# Substitutions in a nanobody designed against CsoR

The starting design was a 121-residue nanobody (VHH) that had no reliably modelled position on its target, the copper-sensing transcriptional repressor CsoR. All structures and changes in binding described here were computed, and none was checked by experiment.

Target sequence: MNDEKKKAVQLLKTARGQIEGIIKMIEDERYCIDISNQLMAVTALIKKSNKHILEQHLHGCVKAAFENEADKEKKLEELNKVIAKLMGN

Starting design: QVQLVESGGGLVQAGGSLRLSCAASGRLSNILFMGWFRQAPGKEREFVAVVFPQIGLIDYAHSVKGRFTISRDNAKNTVYLQMNSLKPEDTAVYYCAVLRKSGSGKKTVYWGQGTQVTVSS

Backbone model:
């Protein structure tokens, strides 16, 4: 597992722990705005994890498509898809 | 149709610097990436550096990080590769490449003719 994938896993593990804490906040009937703020923090962690995954994939696609690999055309299409996801989705 | 013209290659002593330029002309809308690749004799072509202009991401091969810098001049449609602390293993033909997506969605890679970089010990 490379460094970018390790970063994504660590962020997801942190998010998992925070989700468990949020469940307890809801069960304890904590103030809804406090719960909402914690949910937004988890969302940011998930988005950051996804960014690491997509950027790692982008690096691999460039290498594979242009270092005399078979499936060049498929790798270029995959590259286009990853760029589109990073641009606004 | 995209045309790419590289310049700036040559012979340089180890530890020296060179700056490669790649001037792009023709239909330049929807550029997905612009980048540099190299091929040494008897080896496969390898990635060196790339910029993805639509997302602002720059990436480098591990072997050149800290020594090479890719940059762009949007007004001149030119991408540069500043190569510092050159080593004999950097000796190769350097190619500029551009990936463009047409209005129909067709993705086409355009290559320059290559420029020779020779680093003597």
């Amino acid at each position: 597992m490379n460094d970018e994938k390790k970063k994504a896993v660590q962020l997801l593990k942190t998010a998992r722990g925070q989700i468990e804490g949020i469940i307890k906040m809801i069960e304890d009937e904590r103030y809804c705005i406090d719960i909402s703020n914690q949910l937004m923090a988890v969302t940011a962690l998930i988005k950051k994890s996804n960014k690491h995954i997509l950027e790692q994939h982008l690096h691999g696609c460039v290498k594979a498509a242009f270092e005399n690999e078979a499936d060049k055309e498929k790798k270029l299409e995959e590259l286009n898809k990853v760029i589109a996801k990073l641009m606004g989705n | 149709q995209v045309q790419l013209v590289e310049s700036g290659g040559g012979l340089v002593q180890a530890g020296g610097s060179l700056r490669l330029s790649c001037a792009a002309s023709g239909r330049l809308s929807n550029i997905l990436f612009m980048g540099w690749f190299r091929q040494a004799p008897g080896k496969e072509r390898e990635f060196v550096a790339v910029v993805f202009p639509q997302i602002g991401l720059i990436d480098y091969a591990h072997s050149v990080k800290g020594r090479f810098t890719i940059s762009r001049d949007n007004a001149k449609n030119t991408v540069y590769l500043q190569m510092n602390s050159l080593k004999p293993e950097d000796t190769a033909v350097y190619y500029c490449a551009v990936l463009r997506k047409s209005g129909s969605g067709k993705k086409t890679v355009y290559w320059g003719q290559g420029t020779q970089v020779t680093v003597s010990s």

Residues are numbered sequentially along each chain, without an antibody numbering scheme. Each design was made from, and compared with, the best one so far, called the working design.

## Tyrosine in place of Leu57

With tyrosine in place of Leu57 in CDR2, predicted binding was enhanced, and this became the working design. The binder now adopted a defined pose, with Tyr57 against the target's Glu55 and Leu58. The broad ring plausibly covered both the leucine and the nonpolar stem of the glutamate.

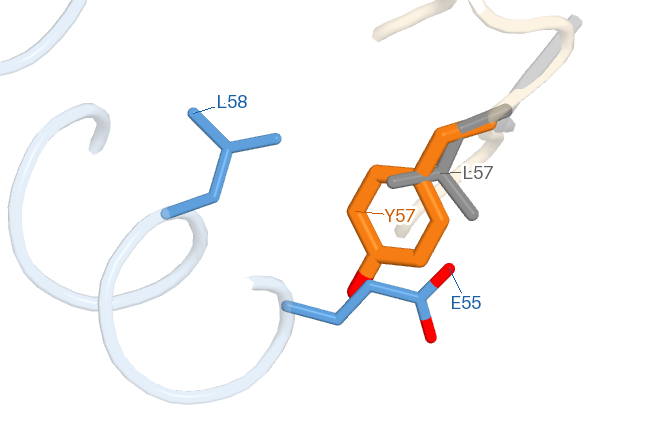
Tyrosine in place of Leu57 beside target Glu55 and Leu58, with the old side chain gray, the new one orange and target residues blue. In every panel, a dashed line is a polar contact in that particular model; some don't hold up in repeat predictions, and the text doesn't count them.

## Glutamate in place of Phe33 and asparagine in place of Val109

In the model, glutamate at CDR1 position 33 with asparagine at CDR3 position 109 left the binder far worse at binding. Phe33 had touched target Phe66 and Leu79, and Val109 target Phe66 and Leu76. The variant could not be placed reliably. Both substitutions brought polar groups to a hydrophobic surface, but their effects could not be separated.

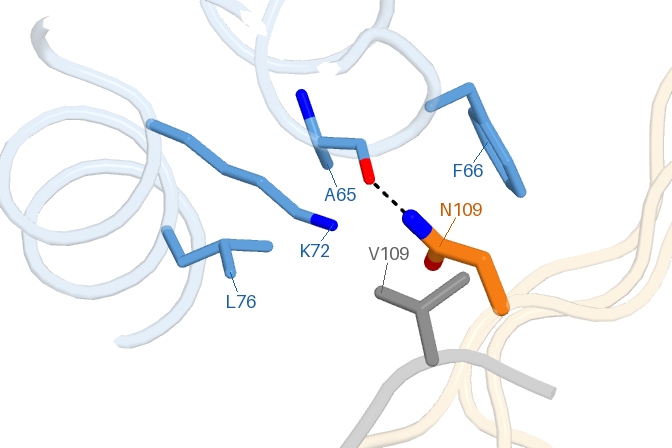
Asparagine in place of Val109, with target Phe66, Lys72 and Leu76.

## Glycine in place of Leu99 and proline in place of Val109

With glycine at 99 and proline at 109, both in CDR3, the binder was predicted to rank below the working design. Both original residues had rested on target Leu76, and Val109 also on Phe66. The new pose was uncertain. Glycine removes a side chain and proline restricts the backbone, so either could have unsettled the loop.

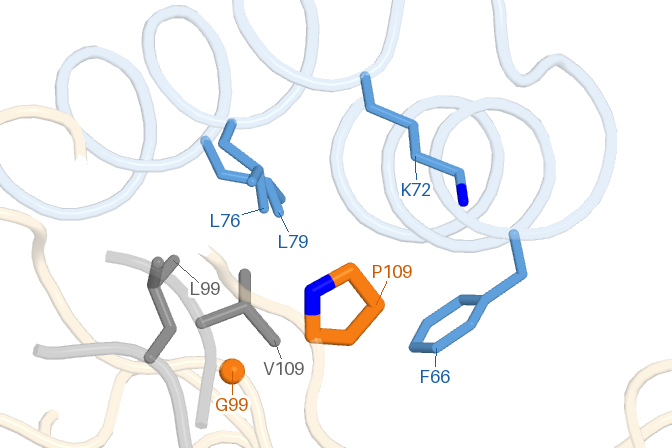
Glycine in place of Leu99 and proline in place of Val109, with target Phe66, Leu76 and Leu79.

## Isoleucine in place of Leu32

Isoleucine in place of Leu32 in CDR1 was flagged for a possible loss of predicted affinity. Leu32 had lain against target Asn80, whereas the variant had no dependable pose. Because the two residues are isomers, branching next to the backbone may have been the difficulty.

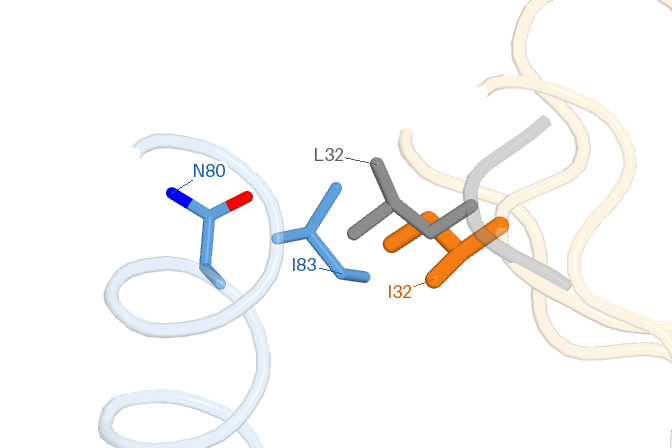
Isoleucine in place of Leu32, with target Asn80 and Ile83.

## Tyrosine in place of Phe52

Tyrosine in place of Phe52 in CDR2 gave what was predicted to be a much poorer binder. Phe52 had sat among target Leu58, Val62, Leu79 and Ile83, and the variant's placement was unresolved. The added hydroxyl probably found neither room nor a hydrogen-bond partner among these hydrocarbon side chains.

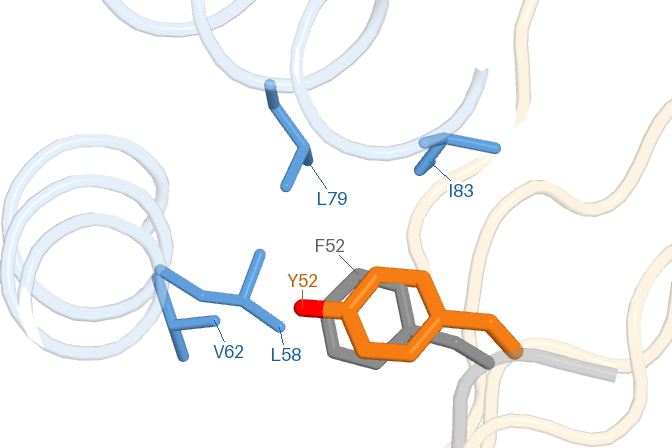
Tyrosine in place of Phe52, with target Leu58, Val62, Leu79 and Ile83.

## Tyrosine in place of Phe33

The variant with tyrosine in place of Phe33 was predicted to bind less tightly than the working design. No trustworthy pose emerged to show whether the ring still met target Phe66 and Leu79. A larger, more polar ring may have suited this nonpolar patch poorly.

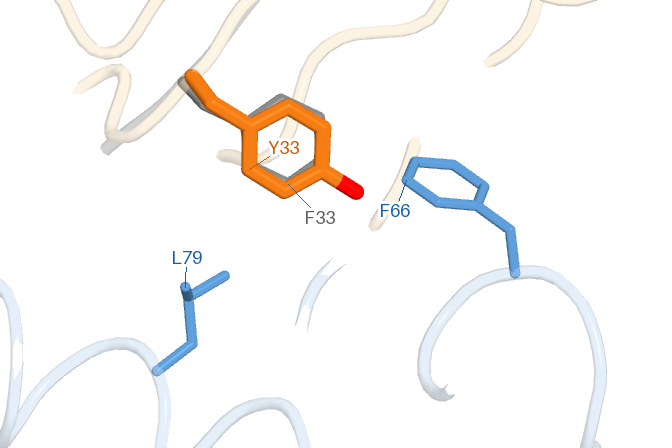
Tyrosine in place of Phe33, with target Phe66 and Leu79.

## Arginine in place of Tyr57

In the presence of arginine in place of Tyr57, modelled binding was diminished. The ring that had covered target Glu55 and Leu58 was gone, and the pose became uncertain again. Although arginine could in principle pair with the glutamate, this site appeared to prefer an aromatic face.

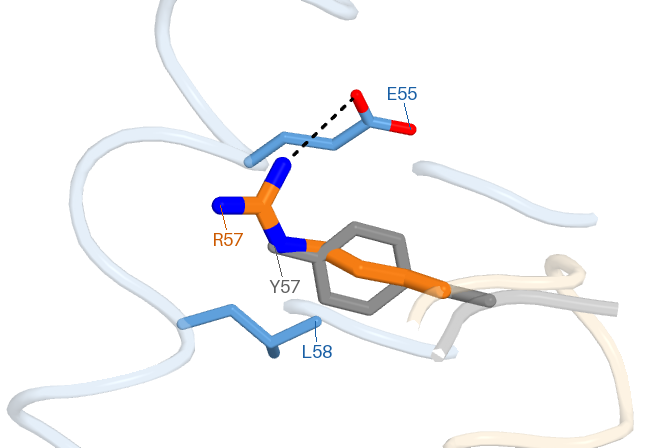
Arginine in place of Tyr57, with target Glu55 and Leu58.

## Glycine in place of Leu32

In the model, glycine in place of Leu32 left the binder worse at binding. No side chain remained to meet target Asn80, and the binder could not be positioned with confidence. Extra flexibility in CDR1 may also have contributed.

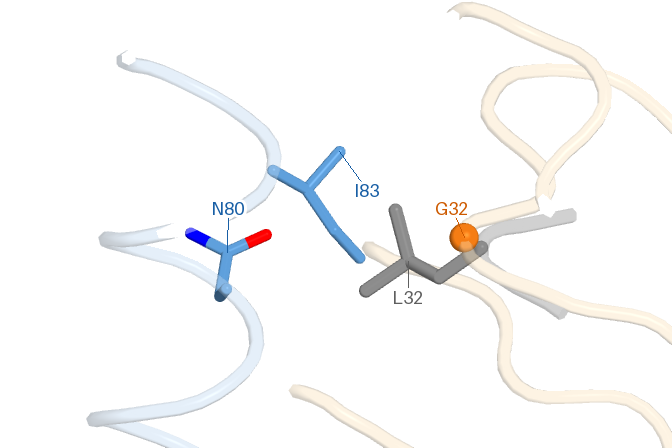
Glycine in place of Leu32, with target Asn80 and Ile83.

## Proline in place of Leu32

With proline in place of Leu32, the binder was predicted to rank far below the working design. The leucine that had met target Asn80 was again absent, and the pose was undefined. Proline may additionally have distorted CDR1, which would explain a larger penalty than for isoleucine or glycine.

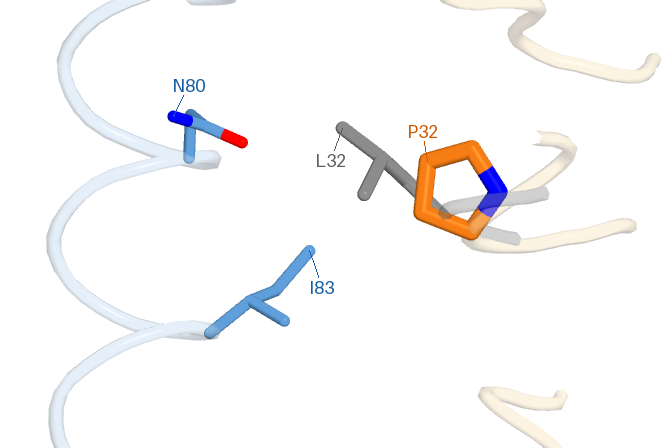
Proline in place of Leu32, with target Asn80 and Ile83.

## Tyrosine in place of Lys107

Tyrosine in place of Lys107 in CDR3 registered as roughly neutral for predicted affinity and was not kept. Both residues lay against target Leu76, Glu77 and Asn80, but tyrosine traded the salt bridge to Glu77 for a hydrogen bond to Asn80. Binder Phe47 also lost a backbone hydrogen bond to target Glu67, and binder Val109 its contact with target Leu76. Gains and losses may have cancelled.

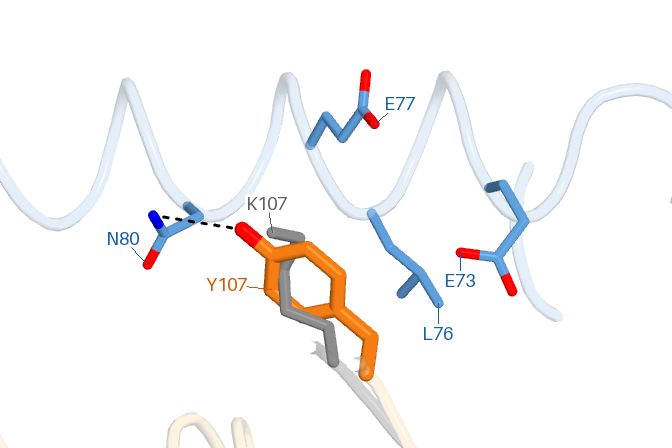
Tyrosine in place of Lys107, with target Leu76, Glu77 and Asn80.

## Tryptophan in place of Phe33

Tryptophan in place of Phe33 yielded a poorer predicted binder. The phenyl ring had fitted against target Phe66 and Leu79, but the tryptophan variant had no convincing pose. Together with the tyrosine result, this suggested little room for a larger ring.

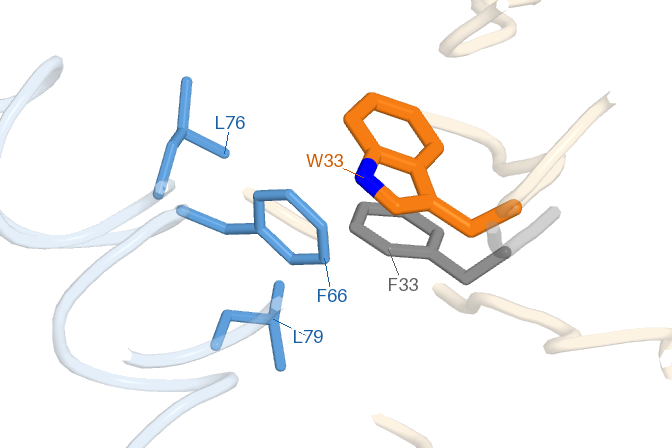
Tryptophan in place of Phe33, with target Phe66, Leu76 and Leu79.

## Phenylalanine in place of Ile55

The variant with phenylalanine in place of Ile55 in CDR2 was expected to bind less tightly. Ile55 had contacted target Leu86 and Met87, and the variant's position was ambiguous. Both side chains are hydrophobic, so bulk or shape was the likelier cause.

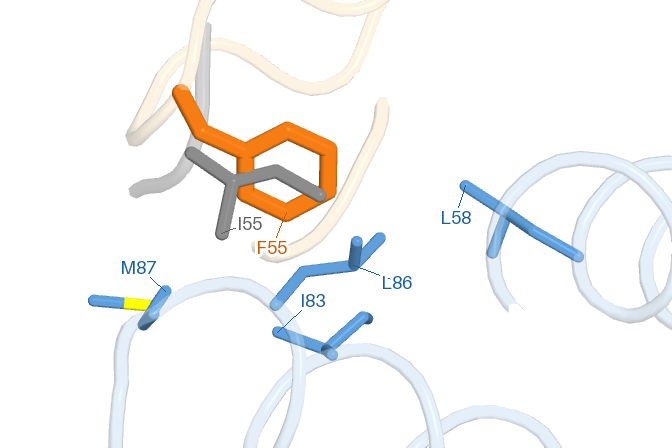
Phenylalanine in place of Ile55, with target Ile83, Leu86 and Met87.

## Leucine in place of Lys107

With leucine in place of Lys107, predicted binding was greatly enhanced, and this became the working design. Leucine kept the contacts with target Leu76, Glu77 and Asn80 while giving up the salt bridge to Glu77. An exposed ion pair often contributes little, and compact nonpolar packing was probably worth more here.

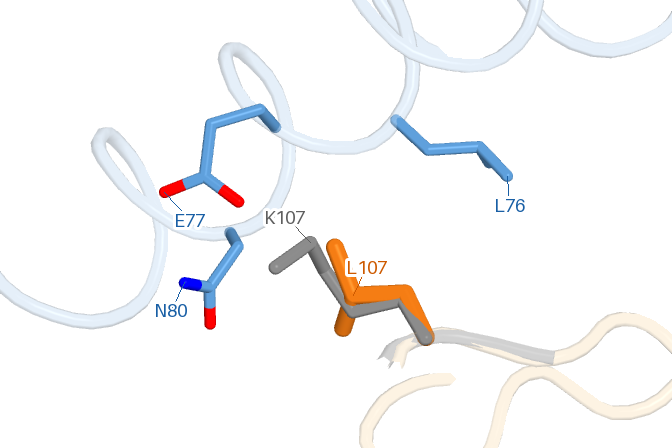
Leucine in place of Lys107, with target Leu76, Glu77 and Asn80.

## Tyrosine in place of Asp59

In the model, tyrosine in place of Asp59 in CDR2 left the binder worse at binding. It still touched target His59 but lost the aspartate's hydrogen bond, while binder Tyr57 gained both a contact and a hydrogen bond with that histidine. In the framework, Phe37 left target Val62, Phe47 left target His59, and Arg45 lost its hydrogen bond to the backbone of target Phe66. The larger residue may have pushed the framework away.

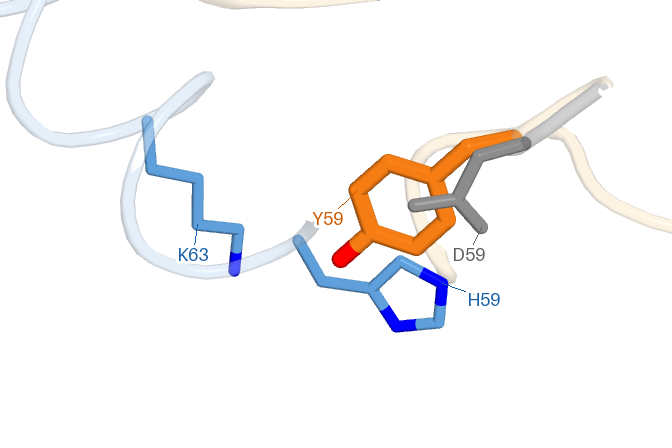
Tyrosine in place of Asp59, with target His59 and Lys63.

## Valine in place of Leu99

With valine in place of Leu99, the binder was predicted to rank below the working design. Valine kept the contact with target Leu76 and added one with target Phe66, so the contacts alone did not explain the decline.

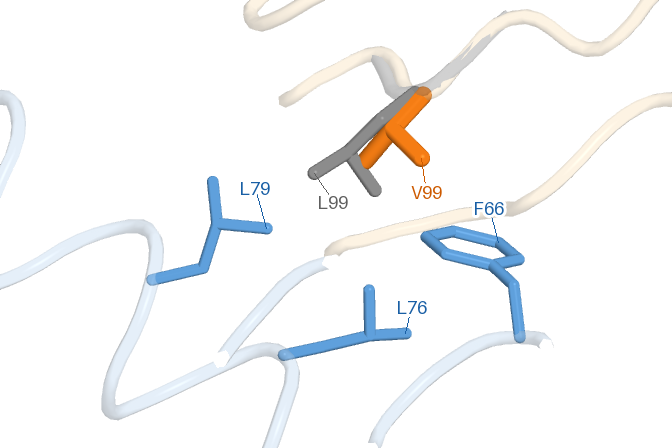
Valine in place of Leu99, with target Phe66, Leu76 and Leu79.

## Isoleucine in place of Phe52 and phenylalanine in place of Leu107

Isoleucine at 52 with phenylalanine at 107 was flagged for a large loss of predicted affinity. Ile52 kept target Leu58 and Ile83 but missed Val62, and Phe107 kept target Leu76 and Glu77 but missed Asn80. Binder Ile55 gained target Ile83. However, framework Phe37 and Phe47 lost target Val62 and Lys63, respectively, and framework Arg45 lost its hydrogen bond to target Phe66. Neither substitution could be blamed individually.

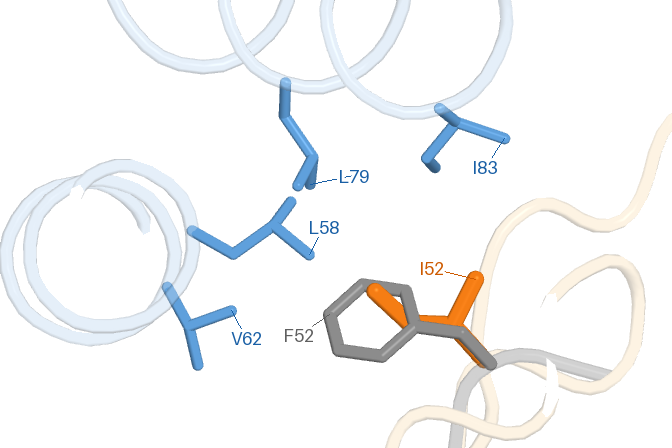
Isoleucine in place of Phe52, with target Leu58, Val62, Leu79 and Ile83.

## Alanine in place of Leu107

Alanine in place of Leu107 gave a far poorer predicted binder. Leucine had spanned target Leu76, Glu77 and Asn80, whereas alanine only grazed Leu76. The position evidently needed reach as well as nonpolar character.

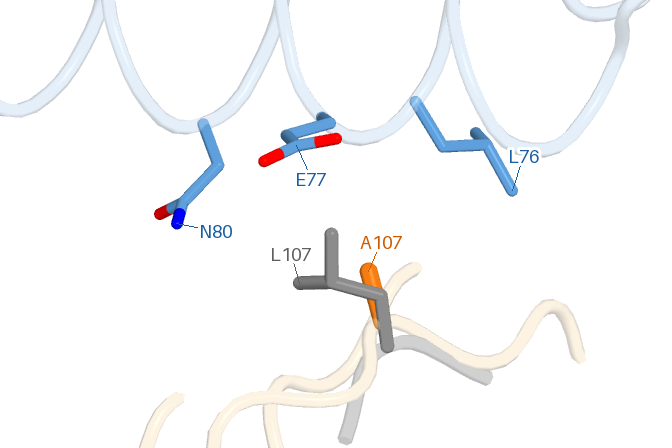
Alanine in place of Leu107, with target Leu76, Glu77 and Asn80.

## Leucine in place of Phe33 and valine in place of Ile55

The variant with leucine at 33 and valine at 55 was predicted to bind more tightly, and it became the working design. Phe33 had by then been contacting target Val62 and Phe66. Leu33 kept only Phe66, and binder Val50 took up contact with Val62. Val55 retained target Leu86 and Met87. Smaller side chains may have allowed a closer fit, although neither substitution was tested alone.

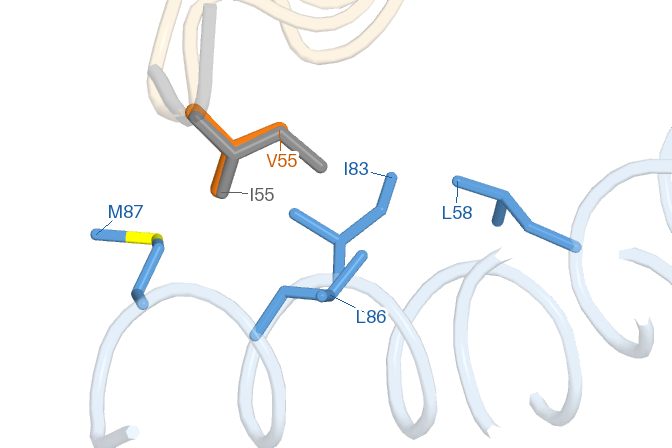
Valine in place of Ile55, with target Ile83, Leu86 and Met87.

## The final design

The best design overall carried Leu33, Val55, Tyr57 and Leu107. It was predicted to bind far better than the starting design, and its interface was modelled with moderate confidence.

Final design: QVQLVESGGGLVQAGGSLRLSCAASGRLSNILLMGWFRQAPGKEREFVAVVFPQVGYIDYAHSVKGRFTISRDNAKNTVYLQMNSLKPEDTAVYYCAVLRKSGSGKLTVYWGQGTQVTVSS

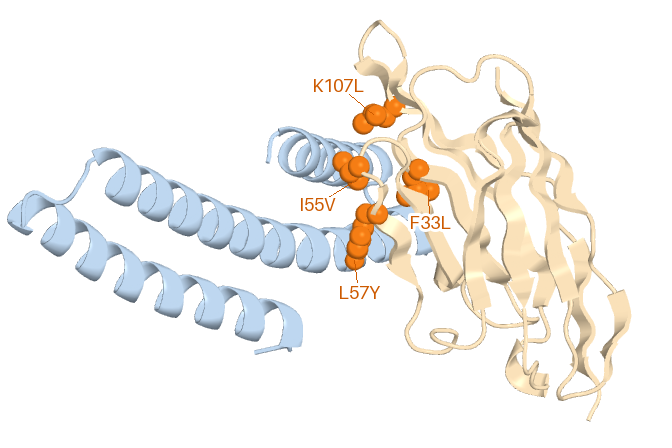
The final complex, with the target pale blue, the binder pale orange and side chains that differ from the start as orange spheres.

## What the target wanted from a binder

The predictions favored close-fitting hydrophobic side chains along the target's helices. In CDR2, these were Phe52 against target Leu58, Val62 and Ile83, and a small aliphatic residue at 55 against target Leu86 and Met87. An aromatic Tyr57 covered target Glu55 and Leu58. In CDR1, Leu32 met target Asn80 and Ile83, and Leu33 met target Phe66. In CDR3, Leu99, Leu107 and Val109 gathered around target Leu76, with leucine at 107 giving the largest single predicted gain.

The framework also carried part of the interface, with Phe37, Phe47 and Trp111 against the target surface from His59 to Glu67. Polar anchors came from binder Asp59, hydrogen-bonded to target His59, and binder Arg45, which engaged the backbone of target Phe66 and paired with target Glu69.

At binder positions, the predictions disfavored a hydroxyl on the ring at 52, larger rings at 33, aromatic bulk at 55 or 59, arginine at 57, shorter side chains at 99 or 107, and every replacement tried for Leu32. Overall, they favored nonpolar side chains sized to their sites, even at the cost of a salt bridge.